A glutamine on one helix of the target, a DUF4440 domain-containing protein from Alphaproteobacteria, meets two helices of a 94-residue minibinder at once. Around it lie charged side chains, a small hydrophobic patch and a projecting loop. Every structure here is predicted, and every binding outcome is inferred from those predictions without any measurement.

Target sequence: MERVDPASPLGRELLAFEEARKAALIAADIEMLDRILADDLQHIHSSGQLHGKADFIAHVQRMGGFLSIERGEILLHSDGQTALIVGPTINRVRRIETGEIATLEGMGTVVAIRGPAGWQVLLSQITLARRAS

Starting binder: SEEAARQAKKRRLLRILRQALRDLKQDVRDVMAKLPPDKKKARDHLALLLGEIANTRAQMRAIRAKYGGGDDDGNDDAGDNIDEEDEATMEKLR

Modelled complex:
């Protein structure tokens, strides 16, 4: 795994993939999510709950999509077949159980793999920033 | 084949949407069964859930229209019996 220049052809490809992932999550675009999420996806929610692909897409549909996803500086690493897309994120969502808006802030990690039709997410998670005590 | 893959994708997407629909209907029942902390909060939450139910059903209709394959549209699993009349009845109870 080597650092990828975001201005390189691979860097631009990975950043475009990240933008597509964000847009699909915000729009609850299940066709796009079906395409860009690997069949063996592992999504780890901030609570620690683990979802596979079908459960995660159903969850996104049930909550009506993300309200917003704002990424800070993204660091890219790749060997050409696997990519790490890591950087700050601020996610706003509506909690299913209460209907209330939550802001989730921390480090967003995406592990992507190159599939026959392009990049797919193999793992995604957020590590919430620790609150100052 | 391409048609088999297309119909498999249709079935997968409909299964996912039916799961979401069943979960949303359960969320509505859960909200209605609880004593809400205040009436406006519970009403706003129900409105959001009913909107997502309507949106989910609209997406199921769009998937059926887009992918075709007529004899499979009515044979998908148990979530497909949730009808618009039940939703309208729940909205009238608001």
């Amino acid at each position: 795994m080597e650092r990828v220049d975001p201005a390189s052809p691979l860097g631009r490809e990975l950043l475009a993939f990240e933008e597509a992932r964000k847009a699909a999550l915000i729009a609850a675009d299940i066709e796009m999510l079906d395409r860009i999420l690997a069949d063996d996806l592992q999504h780890i929610h901030s609570s620690g709950q683990l979802h596979g692909k079908a459960d995660f897409i159903a969850h996104v549909q049930r909550m009506g999509g993300f309200l917003s996803i704002e990424r800070g500086e993204i660091l890219l690493h790749s060997d050409g077949q696997t990519a790490l897309i890591v950087g700050p994120t601020i996610n706003r969502v509506r909690r299913i159980e209460t209907g209330e808006i939550a802001t989730l802030e921390g480090m967003g990690t995406v592990v992507a793999i190159r599939g026959p039709a392009g990049w797919q997410v193999l793992l995604s998670q957020i590590t919430l920033a620790r609150r100052a005590s | 084949s391409e048609e088999a893959a297309r119909q498999a994708k249709k079935r997968r997407l409909l299964r996912i949407l039916r799961q979401a629909l069943r979960d949303l209907k359960q969320d509505v029942r859960d909200v209605m069964a609880k004593l809400p902390p205040d009436k406006k909060k519970a009403r706003d939450h129900l409105a959001l859930l009913l909107g997502e139910i309507a949106n989910t059903r609209a997406q199921m209709r769009a998937i059926r229209a887009k992918y075709g394959g007529g004899d499979d549209d009515g044979n998908d699993d148990a979530g497909d019996n949730i009808d618009e009349e039940d939703e309208a009845t729940m909205e009238k109870l608001r």

Each variant carries one or more swaps in the running best, which at first is the starting binder.

## Variant 1: positions 13 and 20

Versus the running best, the variant with Leu13 to Arg and Ala20 to Leu is probably a far weaker binder. Both positions lie on the binder's first helix, where Leu13 rests against target Ile30, Glu31 and Asp34, and Ala20 against target Ala58 and Gln61. The variant has no reliable modelled placement, so this comparison cannot separate the effect of added charge from that of added bulk.

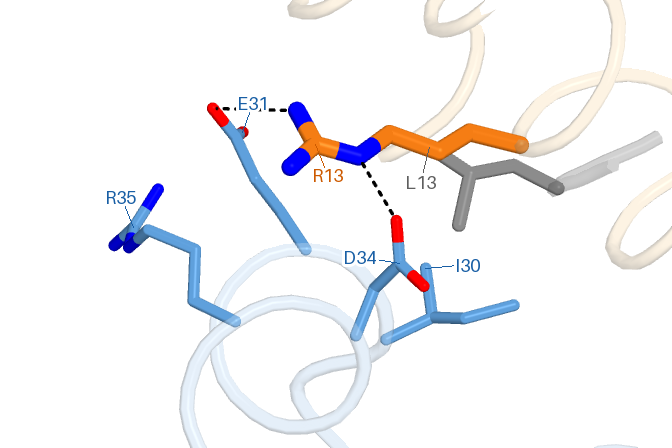
Leu13 to Arg, with the old side chain in gray, the new one in orange, and target Ile30, Glu31, Asp34 and Arg35 in blue. Each close-up shows one of several predicted models, with close polar atoms joined by dashes; a bond that most other predictions lack is treated as absent in the text.

## Variant 2: position 23

Asp23 to Ile is classed, by prediction, as strongly affinity-reducing. Asp23, on the first helix, lies against target Arg62. How the variant would sit is uncertain, but a branched hydrocarbon is plausibly a poorer neighbour than an acid for that positive charge.

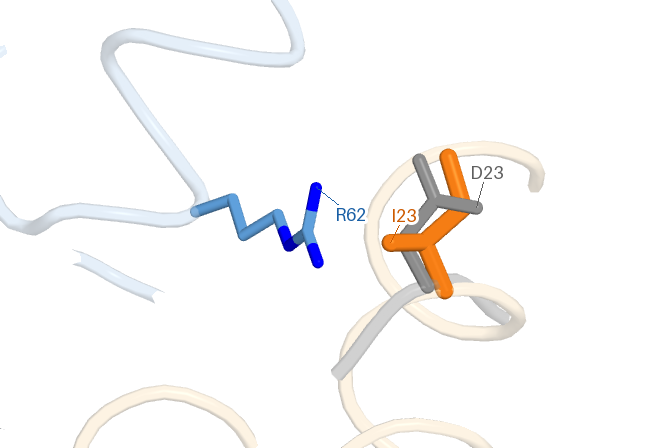
Asp23 to Ile, overlaid on the earlier pose beside target Arg62.

## Variant 3: positions 9 and 63

For Lys9 to Arg with Ile63 to Asn, the model gives greatly impaired binding. Lys9, on the first helix, only grazes target Glu31 and Asp34, while Ile63, on the second, leans on Glu31. Asparagine offers less nonpolar surface and suits helices less well, which may matter, but neither swap is isolated and the new contacts are unresolved.

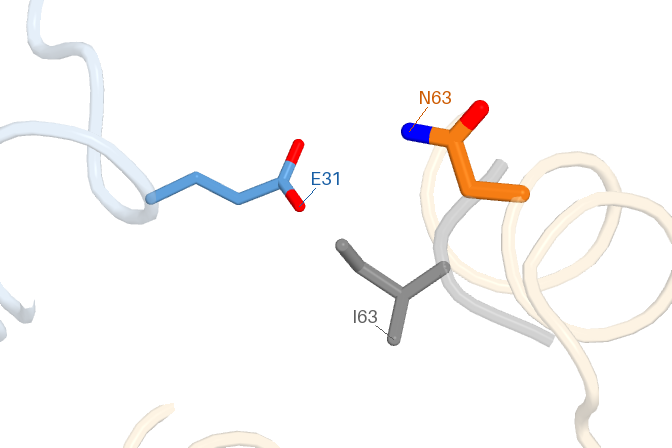
Ile63 to Asn, overlaid on the earlier pose beside target Glu31.

## Variant 4: position 45

With His45 to Gln, the binder is expected to grip the target about as well as before. His45, on the second helix, hydrogen-bonds to the backbone of Ile96 in the target's loop and touches its Thr98 and Gly99. Glutamine bonds to the backbone of target Ile96 and Glu97 and still touches Thr98, apparently an even trade. The starting binder remains the running best.

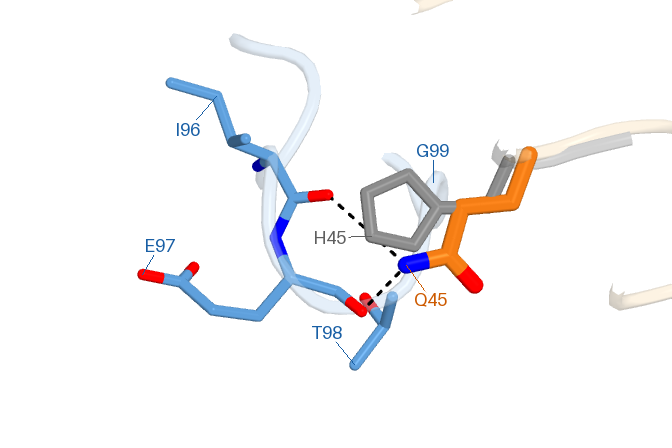
His45 to Gln beside target Ile96, Glu97, Thr98 and Gly99.

## Variant 5: position 59

The Gln59 to Lys variant is probably a stronger binder than the running best. Gln59, on the second helix, hydrogen-bonds to target Gln61, the glutamine that meets both helices. Lysine keeps that bond, lies against Gln61 and also bonds to the backbone of target Ala28. Binder Asn55 gains its own hydrogen bond to Gln61.

Lysine's long chain ends in a charged donor suited to backbone carbonyls, so the gain may come from linking two parts of the target. This variant becomes the running best.

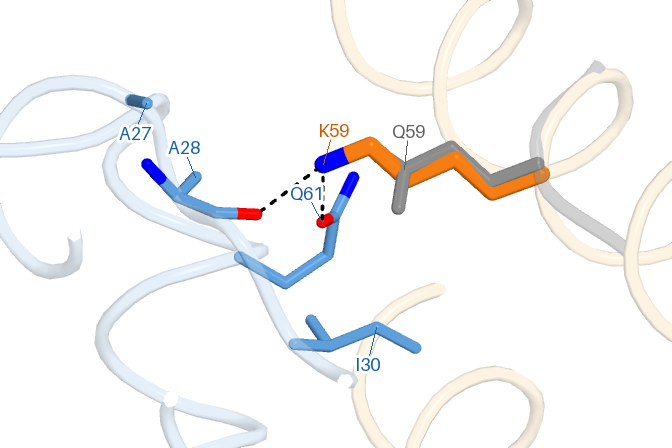
Gln59 to Lys among target Ala27, Ala28, Ile30 and Gln61.

## Variant 6: position 27

Asp27 to Tyr is predicted to be sharply affinity-reducing. In the running best, this first-helix aspartate forms a salt bridge with target Arg62 and touches target Ile96. Tyrosine removes the charge and adds a large ring. Either could be responsible, since the variant yields no dependable bound structure.

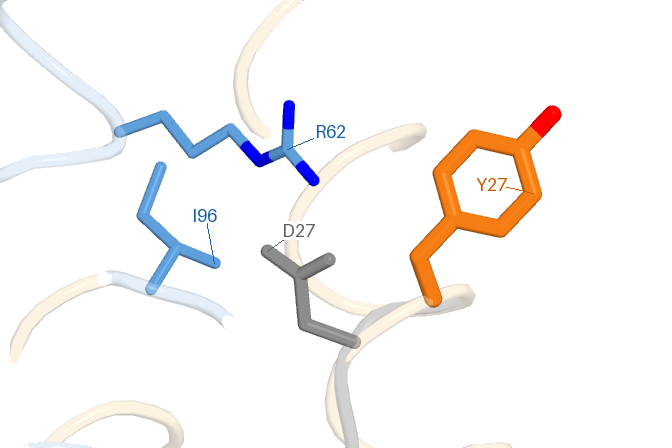
Asp27 to Tyr, overlaid on the earlier pose with target Arg62 and Ile96.

## Variant 7: position 27 again

The modelled result for Asp27 to Met is severely impaired binding, again without a trustworthy pose. Methionine is flexible and slimmer than tyrosine, but equally unable to form a salt bridge with target Arg62. Together, the two variants suggest that the lost charge matters more than the replacement's shape.

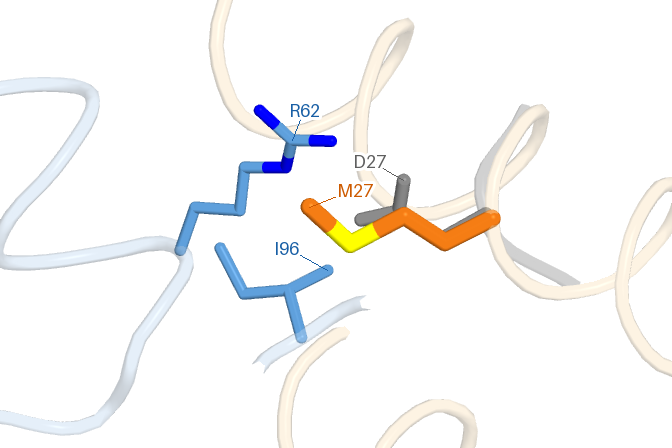
Asp27 to Met, overlaid on the earlier pose with target Arg62 and Ile96.

## Variant 8: positions 15 and 67

With Arg15 to Ile and Tyr67 to Lys, the binder is predicted to grip far worse. Arg15, on the first helix, has no consistent target partner, whereas Tyr67, on the second, hydrogen-bonds to target Glu31. That makes the tyrosine swap the likelier cause, even though lysine could in principle pair with glutamate. With two swaps and an unsettled placement, the cause stays open.

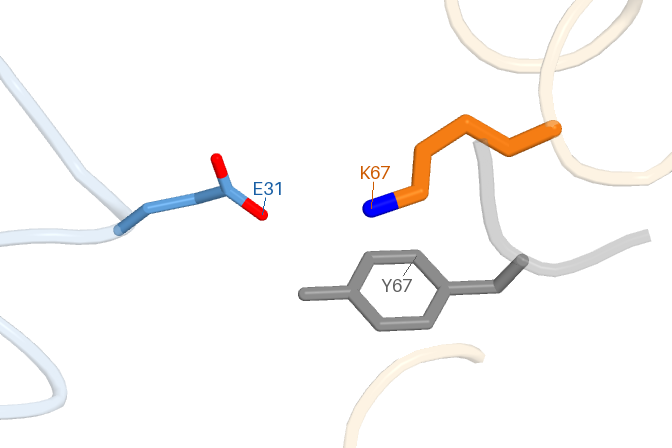
Tyr67 to Lys, overlaid on the earlier pose beside target Glu31.

## Variant 9: position 45 again

Versus the running best, the His45 to Phe variant is probably an equally good binder. Here the histidine bonds to the backbone of target Ile96 and Gly99. Phenylalanine gives up those bonds but keeps contact with target Glu97, Thr98 and Gly99, so covering this loop may serve as well as bonding to it. His45 stays.

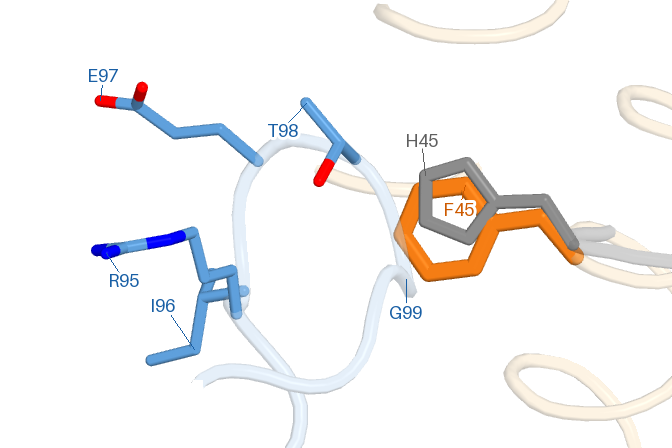
His45 to Phe beside the target stretch from Arg95 to Gly99.

## Variant 10: positions 9 and 17

Lys9 to Gly with Leu17 to Val is computed to be strongly affinity-reducing. Lys9 sits near the like charge of target Arg35, and Leu17 rests on target Gln61. Glycine should relieve that repulsion, but both glycine and valine tend to destabilize helices, and valine has a shorter reach than leucine. A less stable first helix is one possible cause, though no reliable complex shows what either swap does.

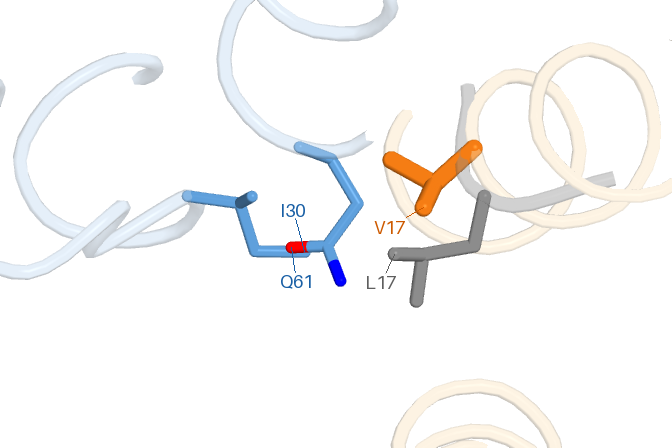
Leu17 to Val, overlaid on the earlier pose with target Ile30 and Gln61.

## Variant 11: position 19

For Gln19 to Leu, the model gives essentially unaltered binding. Gln19, on the first helix, contacts target Ala58, while leucine only brushes target Ala54, Asp55 and Ala58. Loosening this contact seems to cost little, as might be expected at the rim of an interface. The swap is not kept.

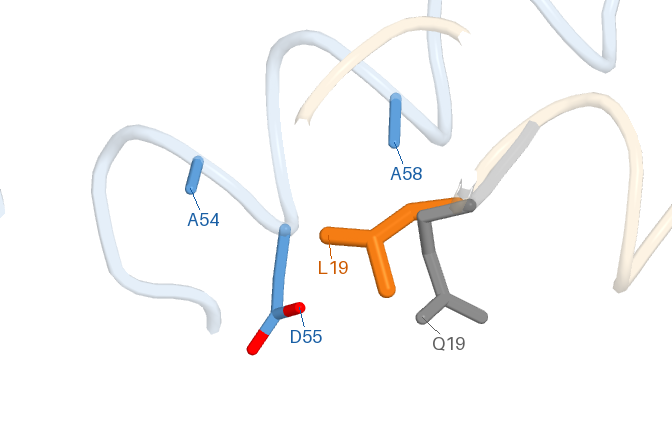
Gln19 to Leu near target Ala54, Asp55 and Ala58.

## Variant 12: position 67

With Tyr67 to Asn, the binder's predicted grip is much worse. The variant cannot be placed with confidence, but asparagine is probably too short to reproduce tyrosine's hydrogen bond to target Glu31. The earlier variant carrying the longer lysine also fares badly, albeit alongside another swap, so the rigid ring may matter as well as the reach.

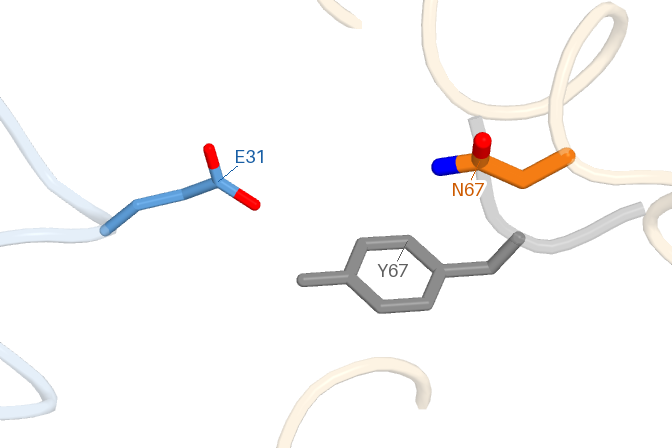
Tyr67 to Asn, overlaid on the earlier pose beside target Glu31.

## Variant 13: positions 52 and 86

Versus the running best, the variant with Glu52 to Arg and Asp86 to Ala is probably a far stronger binder. Glu52, on the second helix, simply rests against target Gly64. Arginine lies along target Met63 and Gly64 and hydrogen-bonds to the backbone of target Arg62 and Met63. A target helix ends here, and the exposed carbonyls at such an end suit a positively charged donor.

Position 86, on the third helix, makes no lasting target contact as either residue. The contacts therefore point to Arg52, although no variant separates the two swaps. Both join Lys59 in the new running best.

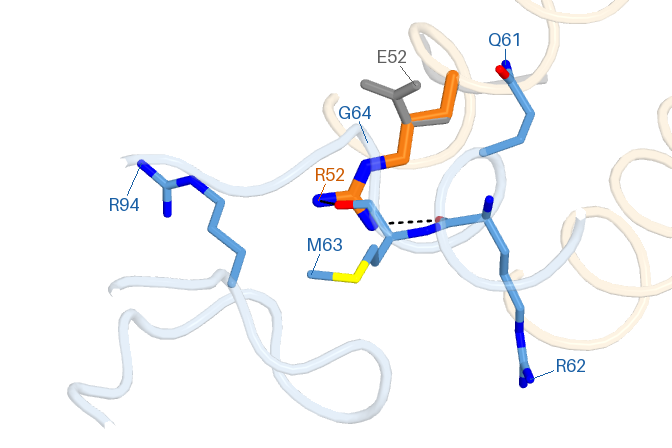
Glu52 to Arg with target Gln61, Arg62, Met63, Gly64 and Arg94.

## Variant 14: position 20

Ala20 to Leu alone is predicted to be affinity-reducing. Alanine fits against target Ala58 and Gln61, whereas leucine meets Gln61 and Arg62. Along the same helix, binder Leu13, Leu17 and Gln19 lose their respective contacts with target Glu31, Gln61 and Ala58. Binder Arg52 also comes near the like charge of target Arg94. The larger side chain seems to wedge the helix out of position, and Ala20 stays.

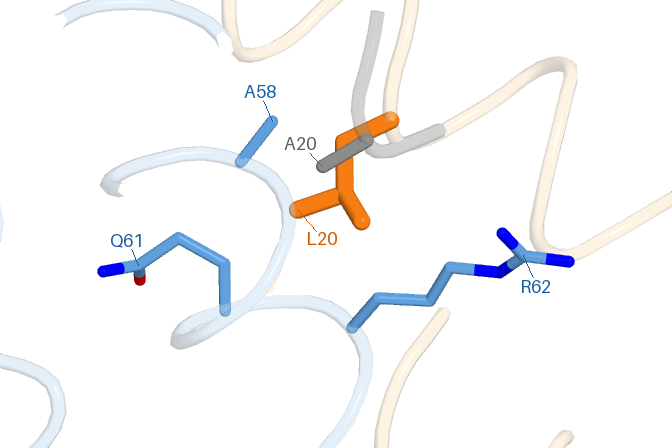
Ala20 to Leu against target Ala58, Gln61 and Arg62.

## Variant 15: position 17

Modelled binding is about unchanged for Leu17 to Phe. The ring keeps leucine's contact with target Gln61 and adds target Ile30. Elsewhere, binder Arg12 is no longer close to the like charge of target Lys53, but binder Lys59 stops lying against Gln61. These changes may cancel out, and Leu17 is retained.

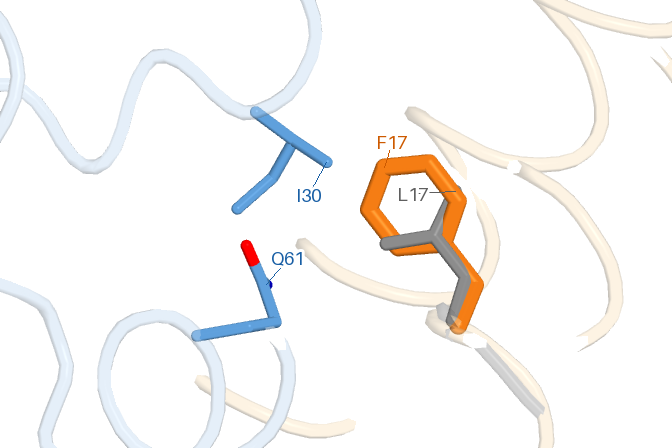
Leu17 to Phe beside target Ile30 and Gln61.

## Variant 16: position 23 again

With Asp23 to Glu, the binder is expected to hold the target about equally well. Glutamate lies against target Arg62 as aspartate does, and binder Gln19 gains a hydrogen bond to target Asp55. Set beside the isoleucine variant, this suggests that acidic character matters more here than exact length. The running best keeps Asp23.

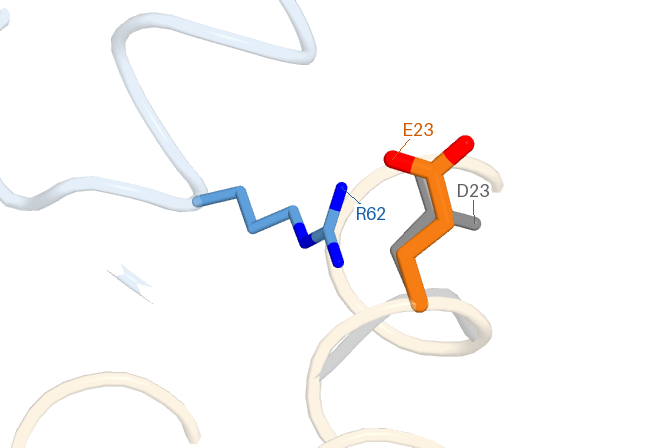
Asp23 to Glu beside target Arg62.

## Variant 17: position 13

The Leu13 to Arg variant probably binds about as well as the running best. Arginine preserves leucine's contacts with target Glu31 and Asp34 and forms salt bridges with both, but approaches target Arg35. Binder Arg12 settles against Asp34, and binder Lys9 is no longer near Arg35. However, binder Ile63 and Lys66 lose their packing against Glu31, which may offset the gains, and the swap is not kept.

This makes Ala20 to Leu the likelier source of the first variant's large loss, although the running best has changed since then.

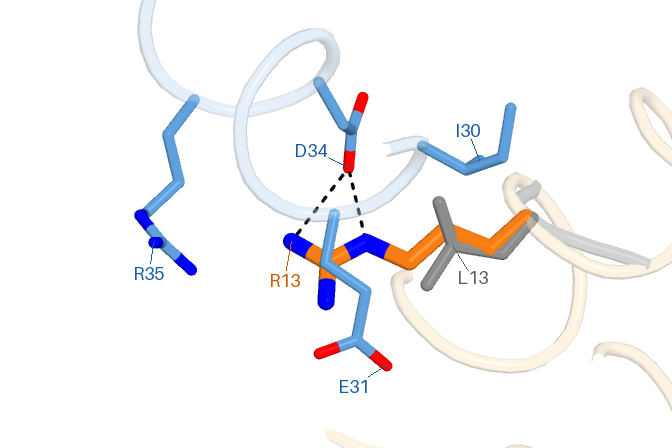
Leu13 to Arg with target Ile30, Glu31, Asp34 and Arg35.

## The overall best

Variant 13 is the overall best and is predicted to bind far better than the starting binder. It carries Gln59 to Lys, Glu52 to Arg and Asp86 to Ala.

Final binder: SEEAARQAKKRRLLRILRQALRDLKQDVRDVMAKLPPDKKKARDHLALLLGRIANTRAKMRAIRAKYGGGDDDGNDDAGDNIDEEAEATMEKLR

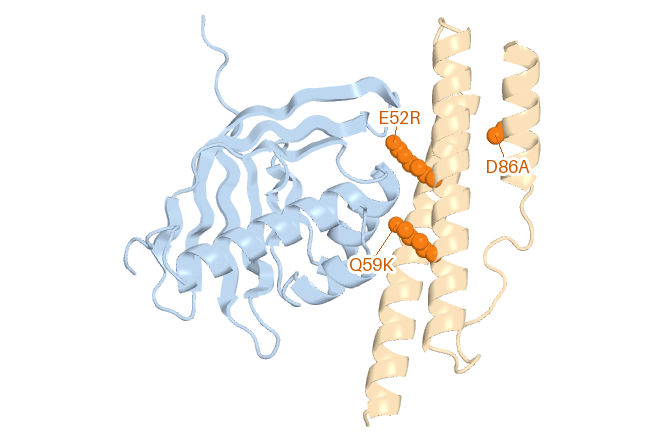
The whole final complex, with the target in pale blue, the binder in pale orange and the side chains that differ from the start as orange spheres.

## What this target wants

The predictions favor long, positively charged donors where the target exposes its backbone. Binder Lys59 reaches target Ala28 while joining binder Asn55 and Thr56 around target Gln61. Binder Arg52, tested only together with Ala86, caps the target helix at Arg62 and Met63.

They also favor acids facing target Arg62, with aspartate at binder position 27 and either aspartate or glutamate at 23. Binder position 67 does best with tyrosine reaching target Glu31, and position 20 with a small residue against target Ala58 and Gln61. Salt bridges from binder Arg12, Lys41 and Lys66 to target Asp34, Glu100 and Glu31, respectively, also appear in the model, but no variant tests them.

Other binder positions look more tolerant: 13 accepts leucine or arginine, 17 leucine or phenylalanine, 19 glutamine or leucine, and 45 histidine, glutamine or phenylalanine. The predictions argue against hydrophobic replacements for the acids at 23 and 27, extra bulk at 20 and loss of the tyrosine at 67. Valine at 17 and asparagine at 63 also warrant caution, though the evidence against them comes only from paired swaps.